# Mutating a nanobody against cytidine deaminase

Target, cytidine deaminase: MTDPDLTQAALDARARAHAPYSRFQVGAALRTIDGDIITGANVESASYGLSCCAERVTLFKAMTDGHSNFTAMAIASPGGAPPCGACRQLLAEQAPTATLHLIDSDNPESTTETTTQTLLPNAFTGDQLPSDD

Starting nanobody: EVQLVESGGRLVRTGGSLRLSCAASGDISSFYSMGWFRQAPGKEREVVAEILVRKGDTWHADFVKGRFTISRDNAKNTVYLQMNSLKPEDTAVYYCAAKEVREDYIYYAHWGQGTQVTVSS

Predicted complex (target, then binder):
């Protein structure tokens, strides 16, 4: 099943990527429980530790804008690459039940559906951290 | 400024068919997408179907899949909902809505007044 609004939003967001080193443009679109869509794209730094994937940019914007319940994310990239491990961890923390759409930007009809739980089973979350109380 | 006006809601028997129309006061090709929502008494408003206005790609909620079809006529600035195999649980006020893009947000900015659909046993 394709989510046309979310899919198109992720594809369009790729144009806003800042990827001068890899030229690998990724767009992400995140749907809130209210049906709003928030978009973002990857940002690269010469110091790769400072680079941010599209998923992270989008999640952090949504969180700082006050959203906390996310139902779906679409991620559009050449080849439809799945999120990296760091982005999977953020999804497990902030969108644990979300449907994920992995879209090949070179062939947008080729969309893979998965879930946060499938990509990072038994994820380490904040619930597993020691409490000081 | 843009107005959406729904029509076509009425009383029908279980198993019947109905087509809803949503006429826009302006060019619908300027919207990102349009959709149909419904709200039954005491229930939350829920999305029924959506259409990307320019491309024509559609999405339907699982509870109506195979029974309802969203479509559009860009020349008439109108979106339709064809409703087949109607059930009493489809009884609701049906709303048309349109999404706009504002920078990195896409949201339903315009809503119609609604049209009542009642499905009797």
């Amino acid at each position: 099943m394709t989510d046309p609004d979310l899919t198109q939003a992720a594809l369009d967001a790729r144009a806003r990527a800042h990827a001068p080193y890899s030229r690998f443009q990724v767009g992400a679109a995140l749907r809130t429980i209210d049906g709003d869509i928030i978009t973002g794209a990857n940002v690269e730094s010469a110091s790769y530790g400072l680079s941010c994937c599209a998923e992270r940019v989008t999640l952090f914007k949504a969180m700082t804008d006050g959203h906390s319940n996310f139902t779906a994310m679409a991620i559009a990239s050449p080849g439809g690459a799945p999120p990296c491990g760091a982005c999977r961890q953020l999804l497990a923390e902030q969108a644990p039940t979300a449907t994920l759409h992995l879209i090949d930007s070179d062939n947008p009809e080729s969309t893979t559906e998965t879930t946060t739980q499938t990509l990072l089973p038994n994820a380490f979350t904040g619930d597993q951290l020691p409490s000081d109380d | 400024e843009v107005q959406l006006v729904e029509s076509g809601g009425r009383l029908v028997r279980t198993g019947g068919s109905l087509r809803l129309s949503c006429a826009a006061s302006g060019d619908i090709s300027s919207f990102y997408s349009m959709g149909w929502f419904r709200q039954a008494p005491g229930k939350e408003r829920e999305v029924v179907a959506e259409i990307l206005v320019r491309k024509g790609d559609t999405w339907h909620a699982d509870f109506v899949k195979g029974r309802f079809t969203i479509s559009r006529d860009n020349a008439k600035n109108t979106v339709y909902l064809q409703m087949n195999s109607l059930k009493p649980e489809d009884t609701a006020v049906y709303y048309c809505a349109a999404k706009e893009v504002r920078e990195d947000y896409i949201y339903y900015a315009h809503w119609g007044q609604g049209t009542q659909v009642t499905v009797s046993s």

The site combined the target's N-terminal helix (P4, D5, Q8, A9), a strand (I37 to T39) and a second helix (K61, D65). The nanobody's CDR1 and CDR2 loops gathered around the first helix, while CDR3 paired with the strand and reached both helices. Numbering is sequential along each chain and follows no antibody scheme. All structures and changes in binding were computed, not measured.

## Y105V/I106L

The Y105V/I106L mutant's predicted engagement with the target faded sharply relative to the starting design, the first incumbent. Binder Y105 had rested against target I38 and K61 and hydrogen-bonded to D65, while binder I106 touched target A9 and paired backbones with I37. No reliable complex emerged. Valine lacks tyrosine's reach and hydroxyl, a plausible cause, though it was not tested alone.

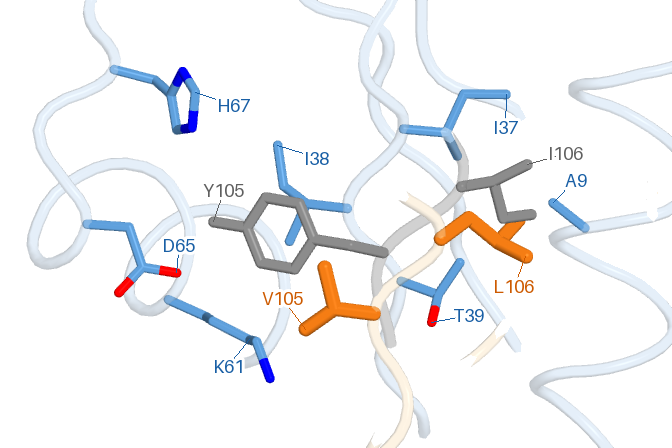
Y105V/I106L near target A9, I37, I38, K61 and D65, with old side chains gray, new ones orange and target residues blue. Only one of the repeated predictions is pictured each time, with dashes for its possible hydrogen bonds; only those that persist from model to model count as bonds in the text.

## S33Y/L52M

S33Y/L52M was predicted to leave the nanobody far less able to bind. Binder S33 had hydrogen-bonded to target D5, and binder L52 had lain against target P4, D5 and Q8. The mutant could not be placed with confidence. A ring may not fit where serine sat, and flexible methionine may have replaced leucine poorly.

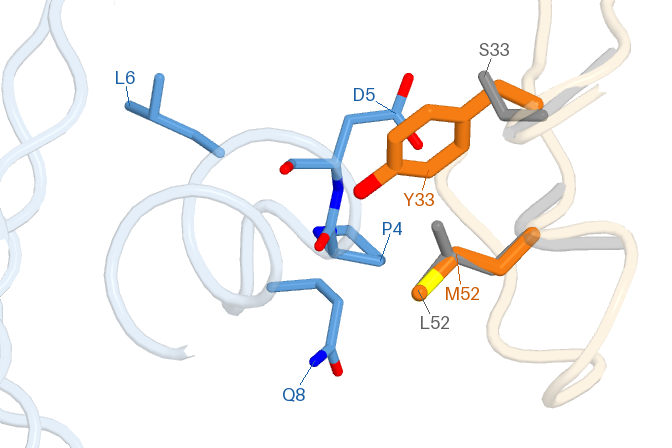
S33Y/L52M overlaid on the earlier pose, beside target P4, D5 and Q8.

## Y32F

Once Y32F was in the sequence, computed affinity was much higher, and this mutant became the incumbent. Removing the CDR1 hydroxyl cost hydrogen bonds to the backbone of target D5 and A9, but the ring stayed against D5 and Q8 and now met A9 too. Binder D104 and Y105 stopped packing against target K61. Helical backbone groups generally have partners already, so burying the hydroxyl perhaps cost more than its bonds repaid.

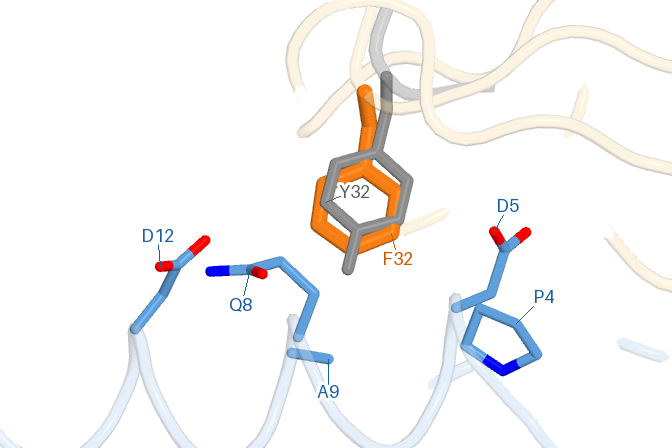
Y32F beside target D5, Q8 and A9.

## F32K

F32K seemed to diminish modelled affinity severely. It swapped the ring covering target D5, Q8 and A9 for a flexible, charged chain, and no dependable pose remained. Despite the nearby aspartate, this patch apparently preferred a nonpolar face.

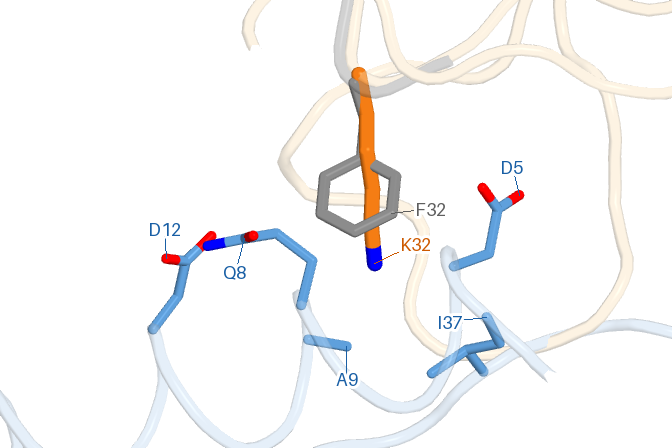
F32K overlaid on the earlier pose, near target D5, Q8, A9 and D12.

## L52Q/I106L

For L52Q/I106L, the prediction was weaker binding. Binder Q52 hydrogen-bonded to target D5 and the P4 backbone, but retained leucine's packing only at P4. Packing also vanished between binder F32 and target A9, and between binder K55 and target Q8. Since binder L106 kept isoleucine's contacts, a looser fit on the helix was the likelier explanation.

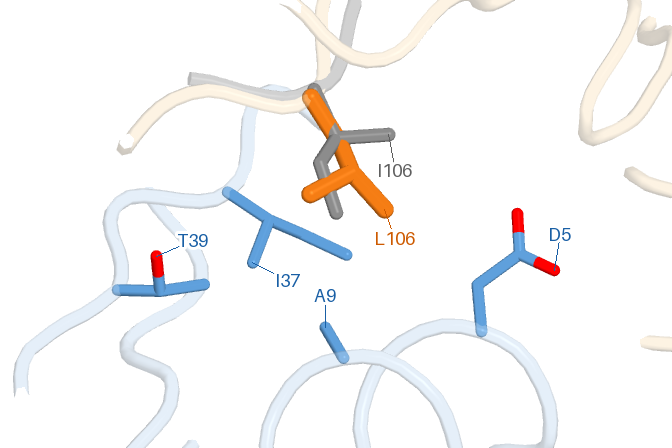
I106L beside target A9, I37 and T39.

## K99R

The K99R mutant's expected engagement fell steeply, with no trustworthy pose. In CDR3, K99 had formed a salt bridge with target D5 while sitting near target R31. Arginine preserved the charge, so its broader head may have fitted badly between those residues.

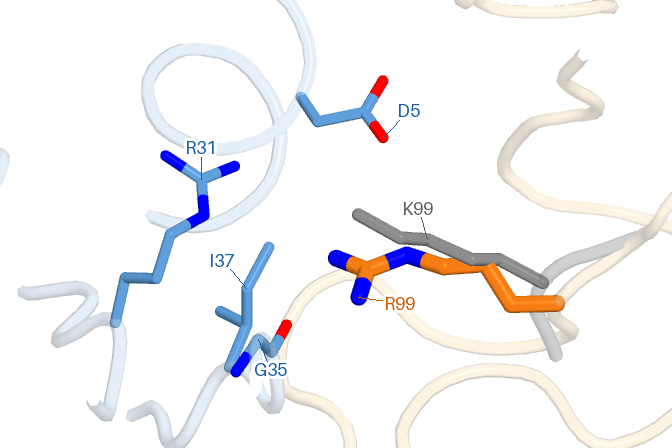
K99R overlaid on the earlier pose, near target D5 and R31.

## S33R/I106F

S33R/I106F was expected to leave the nanobody much less able to bind, and its placement was uncertain. Both mutations added bulk, one where binder S33 bonded to target D5, the other where binder I106 nestled against target A9 and I37. Either could have crowded the interface.

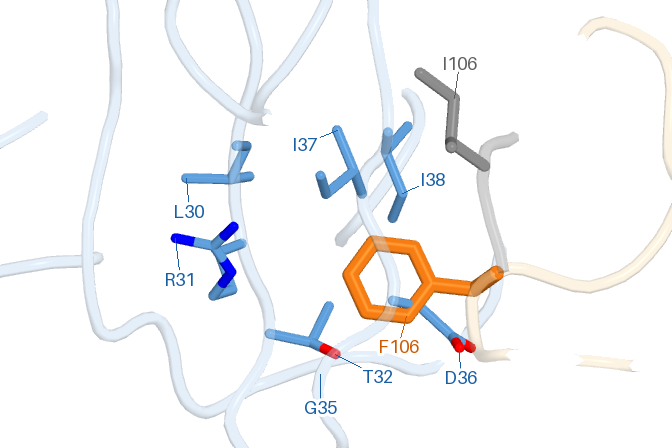
I106F overlaid on the earlier pose, near target R31, G35 and I37.

## D57K

With D57K in place, predicted affinity was far lower. In CDR2, D57 had leaned on target P4, and no convincing complex was found with the longer, oppositely charged lysine. That modest contact did not explain so large a loss.

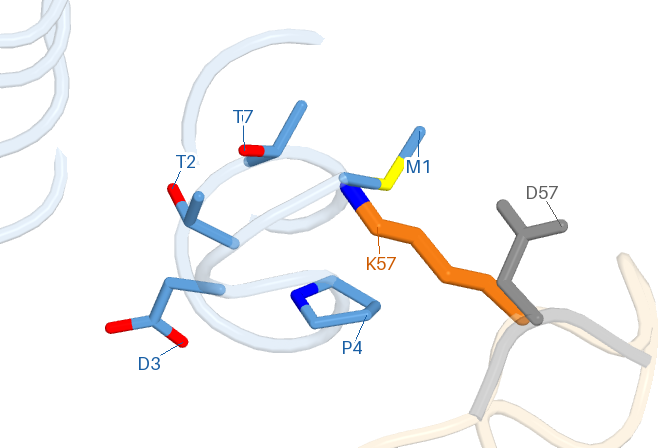
D57K overlaid on the earlier pose, near target M1, D3 and P4.

## F32V/W59L

F32V/W59L appeared to cut computed affinity drastically, leaving no reliable pose. Binder F32 had covered target D5, Q8 and A9, and binder W59 had rested on target P4. Aromatic faces often suit proline and helix surfaces, and the smaller aliphatic replacements probably covered too little.

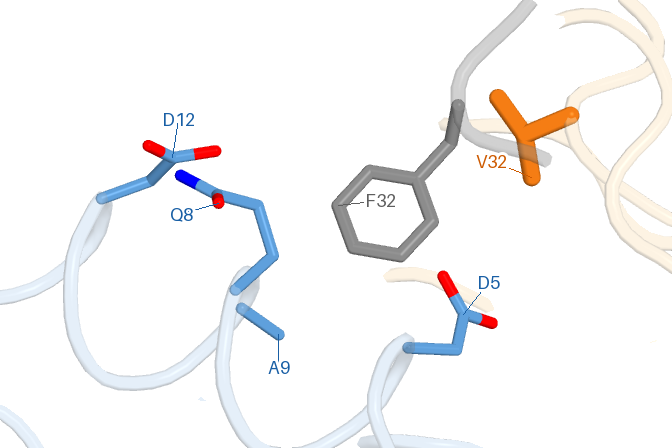
F32V beside target D5, Q8 and A9.

## L52Y/K55H

The call on L52Y/K55H was much weaker predicted binding. Binder L52 and K55 had converged on target Q8, the first through packing and the second also through a hydrogen bond. Tyrosine may have been too bulky or histidine too short, but there was no credible structure to check.

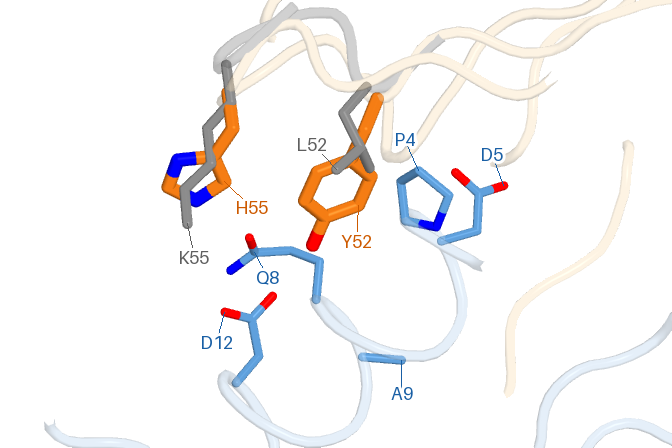
L52Y/K55H overlaid on the earlier pose, near target P4, D5 and Q8.

## T58N/D104S

The T58N/D104S mutant's predicted engagement strengthened, making it the incumbent. Binder S104 gave up the salt bridge to target K61 but kept its backbone hydrogen bonds to target T39, and both it and binder Y105 now packed against that lysine. Binder residue 58 only grazed target P4 before and after. Closer CDR3 packing may have outweighed the ion pair, although neither mutation was isolated.

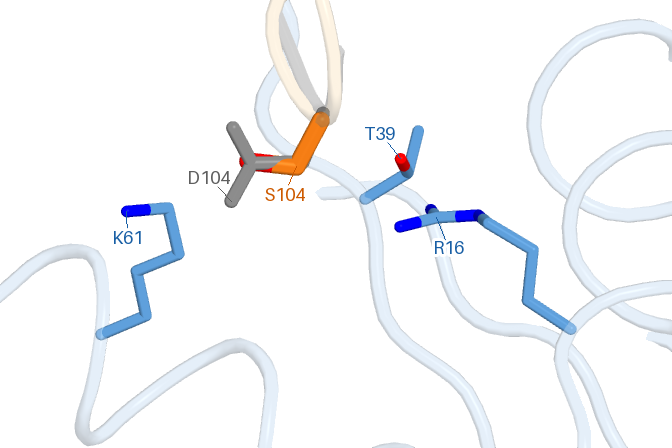
D104S beside target R16, T39 and K61.

## K55N/K99Y

K55N/K99Y was computed to leave the nanobody far less able to bind, with no settled pose. Binder K55 had hydrogen-bonded to target Q8, and binder K99 had paired with target D5. Asparagine has less reach and tyrosine cannot form that salt bridge, so either might have been responsible.

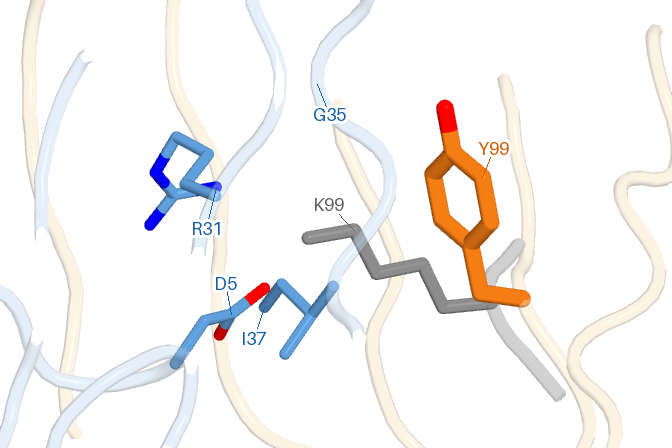
K99Y overlaid on the earlier pose, near target D5, R31 and I37.

## D57N/E103G

Once D57N/E103G was added, modelled affinity was higher, and this mutant took over as incumbent. Binder N57 still touched target P4 and now reached M1, while binder residue 103 had no lasting contact in either form. Shedding negative charge near an acidic site may have helped, as might the added packing or glycine's flexibility. Given D57K, charge alone could not account for position 57.

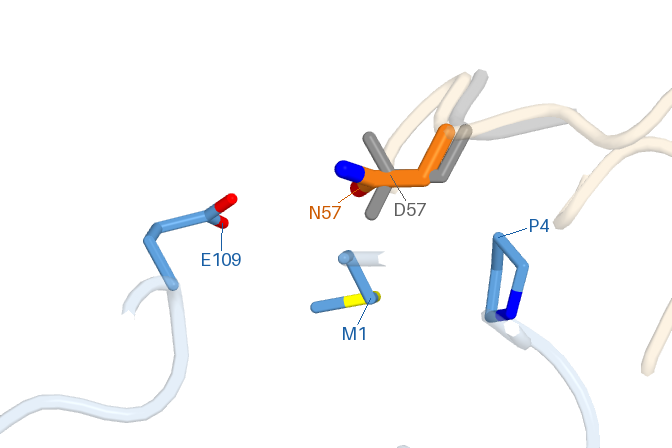
D57N beside target M1, P4 and E109.

## S104E/Y105L

S104E/Y105L seemed to reduce predicted affinity. Binder E104 kept the backbone bonds to target T39, but its packing shifted there from target K61. Binder Y105 had lain against target I38 and K61 and hydrogen-bonded to D65 and H67, whereas leucine met only target D36. Losing hold of the second helix was a likely cause.

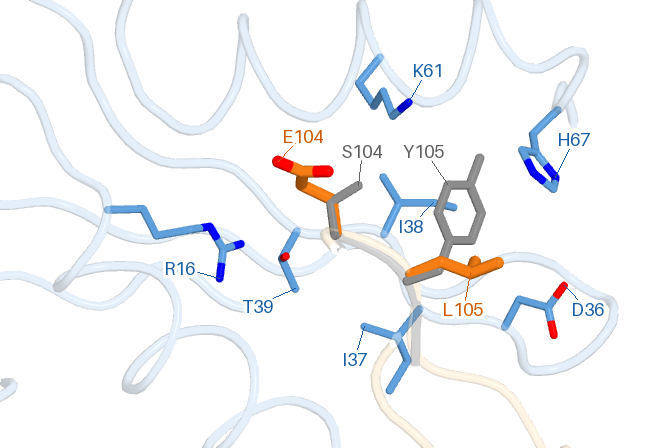
S104E/Y105L near target D36, I38, T39, K61 and H67.

## L52K/Y105W

For L52K/Y105W, the computed verdict was far poorer binding, without a dependable complex. Lysine put a charge where binder L52 had covered target P4, D5 and Q8. Tryptophan enlarged binder residue 105 and removed the hydroxyl suited to target D65 and H67. Either could have spoiled the fit.

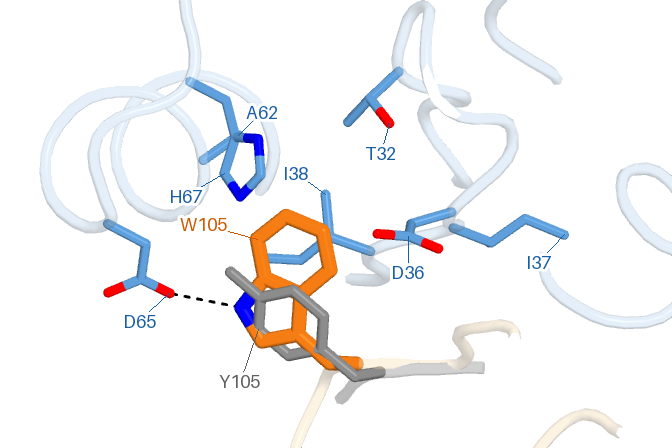
Y105W near target I38, D65 and H67.

## E50D/L52I

The E50D/L52I mutant's modelled engagement dropped sharply. Binder D50 remained near the like-charged target D5, and binder I52 touched the same residues as leucine. Elsewhere, however, binder S33 lost its hydrogen bond to target D5, and binder N57 and S104 lost packing with target M1 and K61, respectively. A shorter acid or a β-branched side chain may have nudged the whole interface.

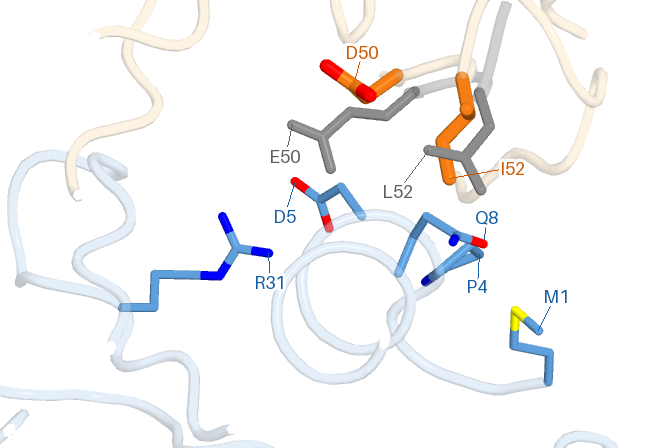
E50D/L52I near target P4, D5, Q8 and R31.

## E50R/K55S

E50R/K55S was predicted to leave the nanobody less able to bind. Binder R50 replaced a repulsion with salt bridges to target D3 and D5, albeit near target R31, and binder K99 gained a hydrogen bond to the target G35 backbone. But binder S55 let go of target Q8, and binder N57 left target M1 and P4. Those CDR2 losses apparently outweighed the gains.

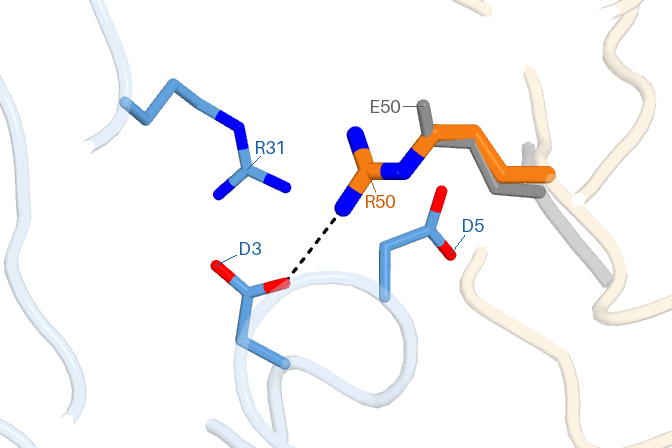
E50R beside target D3, D5 and R31.

## F32V/K55T

With F32V/K55T in the sequence, expected affinity was much lower and the pose unresolved. Binder F32 and K55 had both pressed on target Q8, and short, branched replacements probably could not cover it as well. Valine again came with another mutation, so its own share was unknown.

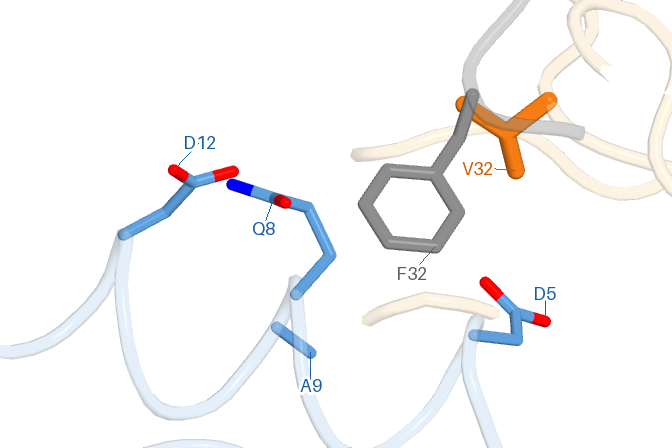
F32V near target D5, Q8, A9 and D12.

## Y32F/D57N/T58N/E103G/D104S

The best design overall was the incumbent left by D57N/E103G, which also carried Y32F and T58N/D104S. It was predicted to bind far better than the start, with a confidently modelled interface.

Its sequence: EVQLVESGGRLVRTGGSLRLSCAASGDISSFFSMGWFRQAPGKEREVVAEILVRKGNNWHADFVKGRFTISRDNAKNTVYLQMNSLKPEDTAVYYCAAKEVRGSYIYYAHWGQGTQVTVSS

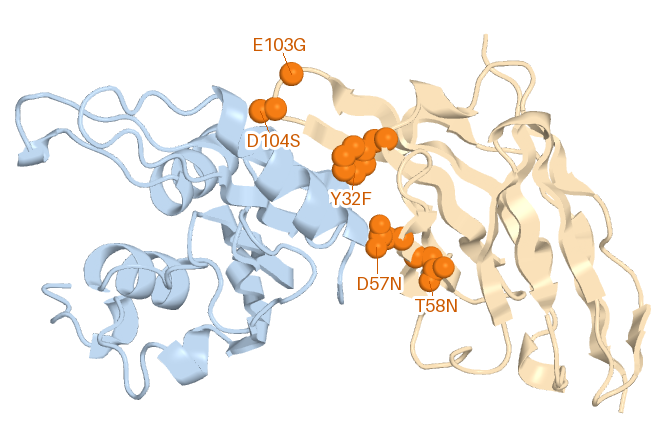
The whole final complex, with the target pale blue, the nanobody pale orange and side chains that differ from the start as orange spheres.

On the target's N-terminal helix, the predictions favored nonpolar packing from binder F32, L52 and W59, with a neutral amide at 57. Around these they favored a small donor at binder 33 and lysine at 99 for target D5, and a long donor at binder 55 for target Q8. In CDR3, they favored serine at 104 and isoleucine at 106, pairing backbones with the target strand, and tyrosine at 105 reaching target D65 and H67.

Single mutations argued against a ring hydroxyl or lysine at binder 32, lysine at 57 and arginine at 99. Paired mutations argued, less decisively, against bulk at 33, shorter side chains at 55 and replacing L52 or Y105. Overall, the predictions favored preserving close packing over gaining hydrogen bonds or salt bridges at its expense.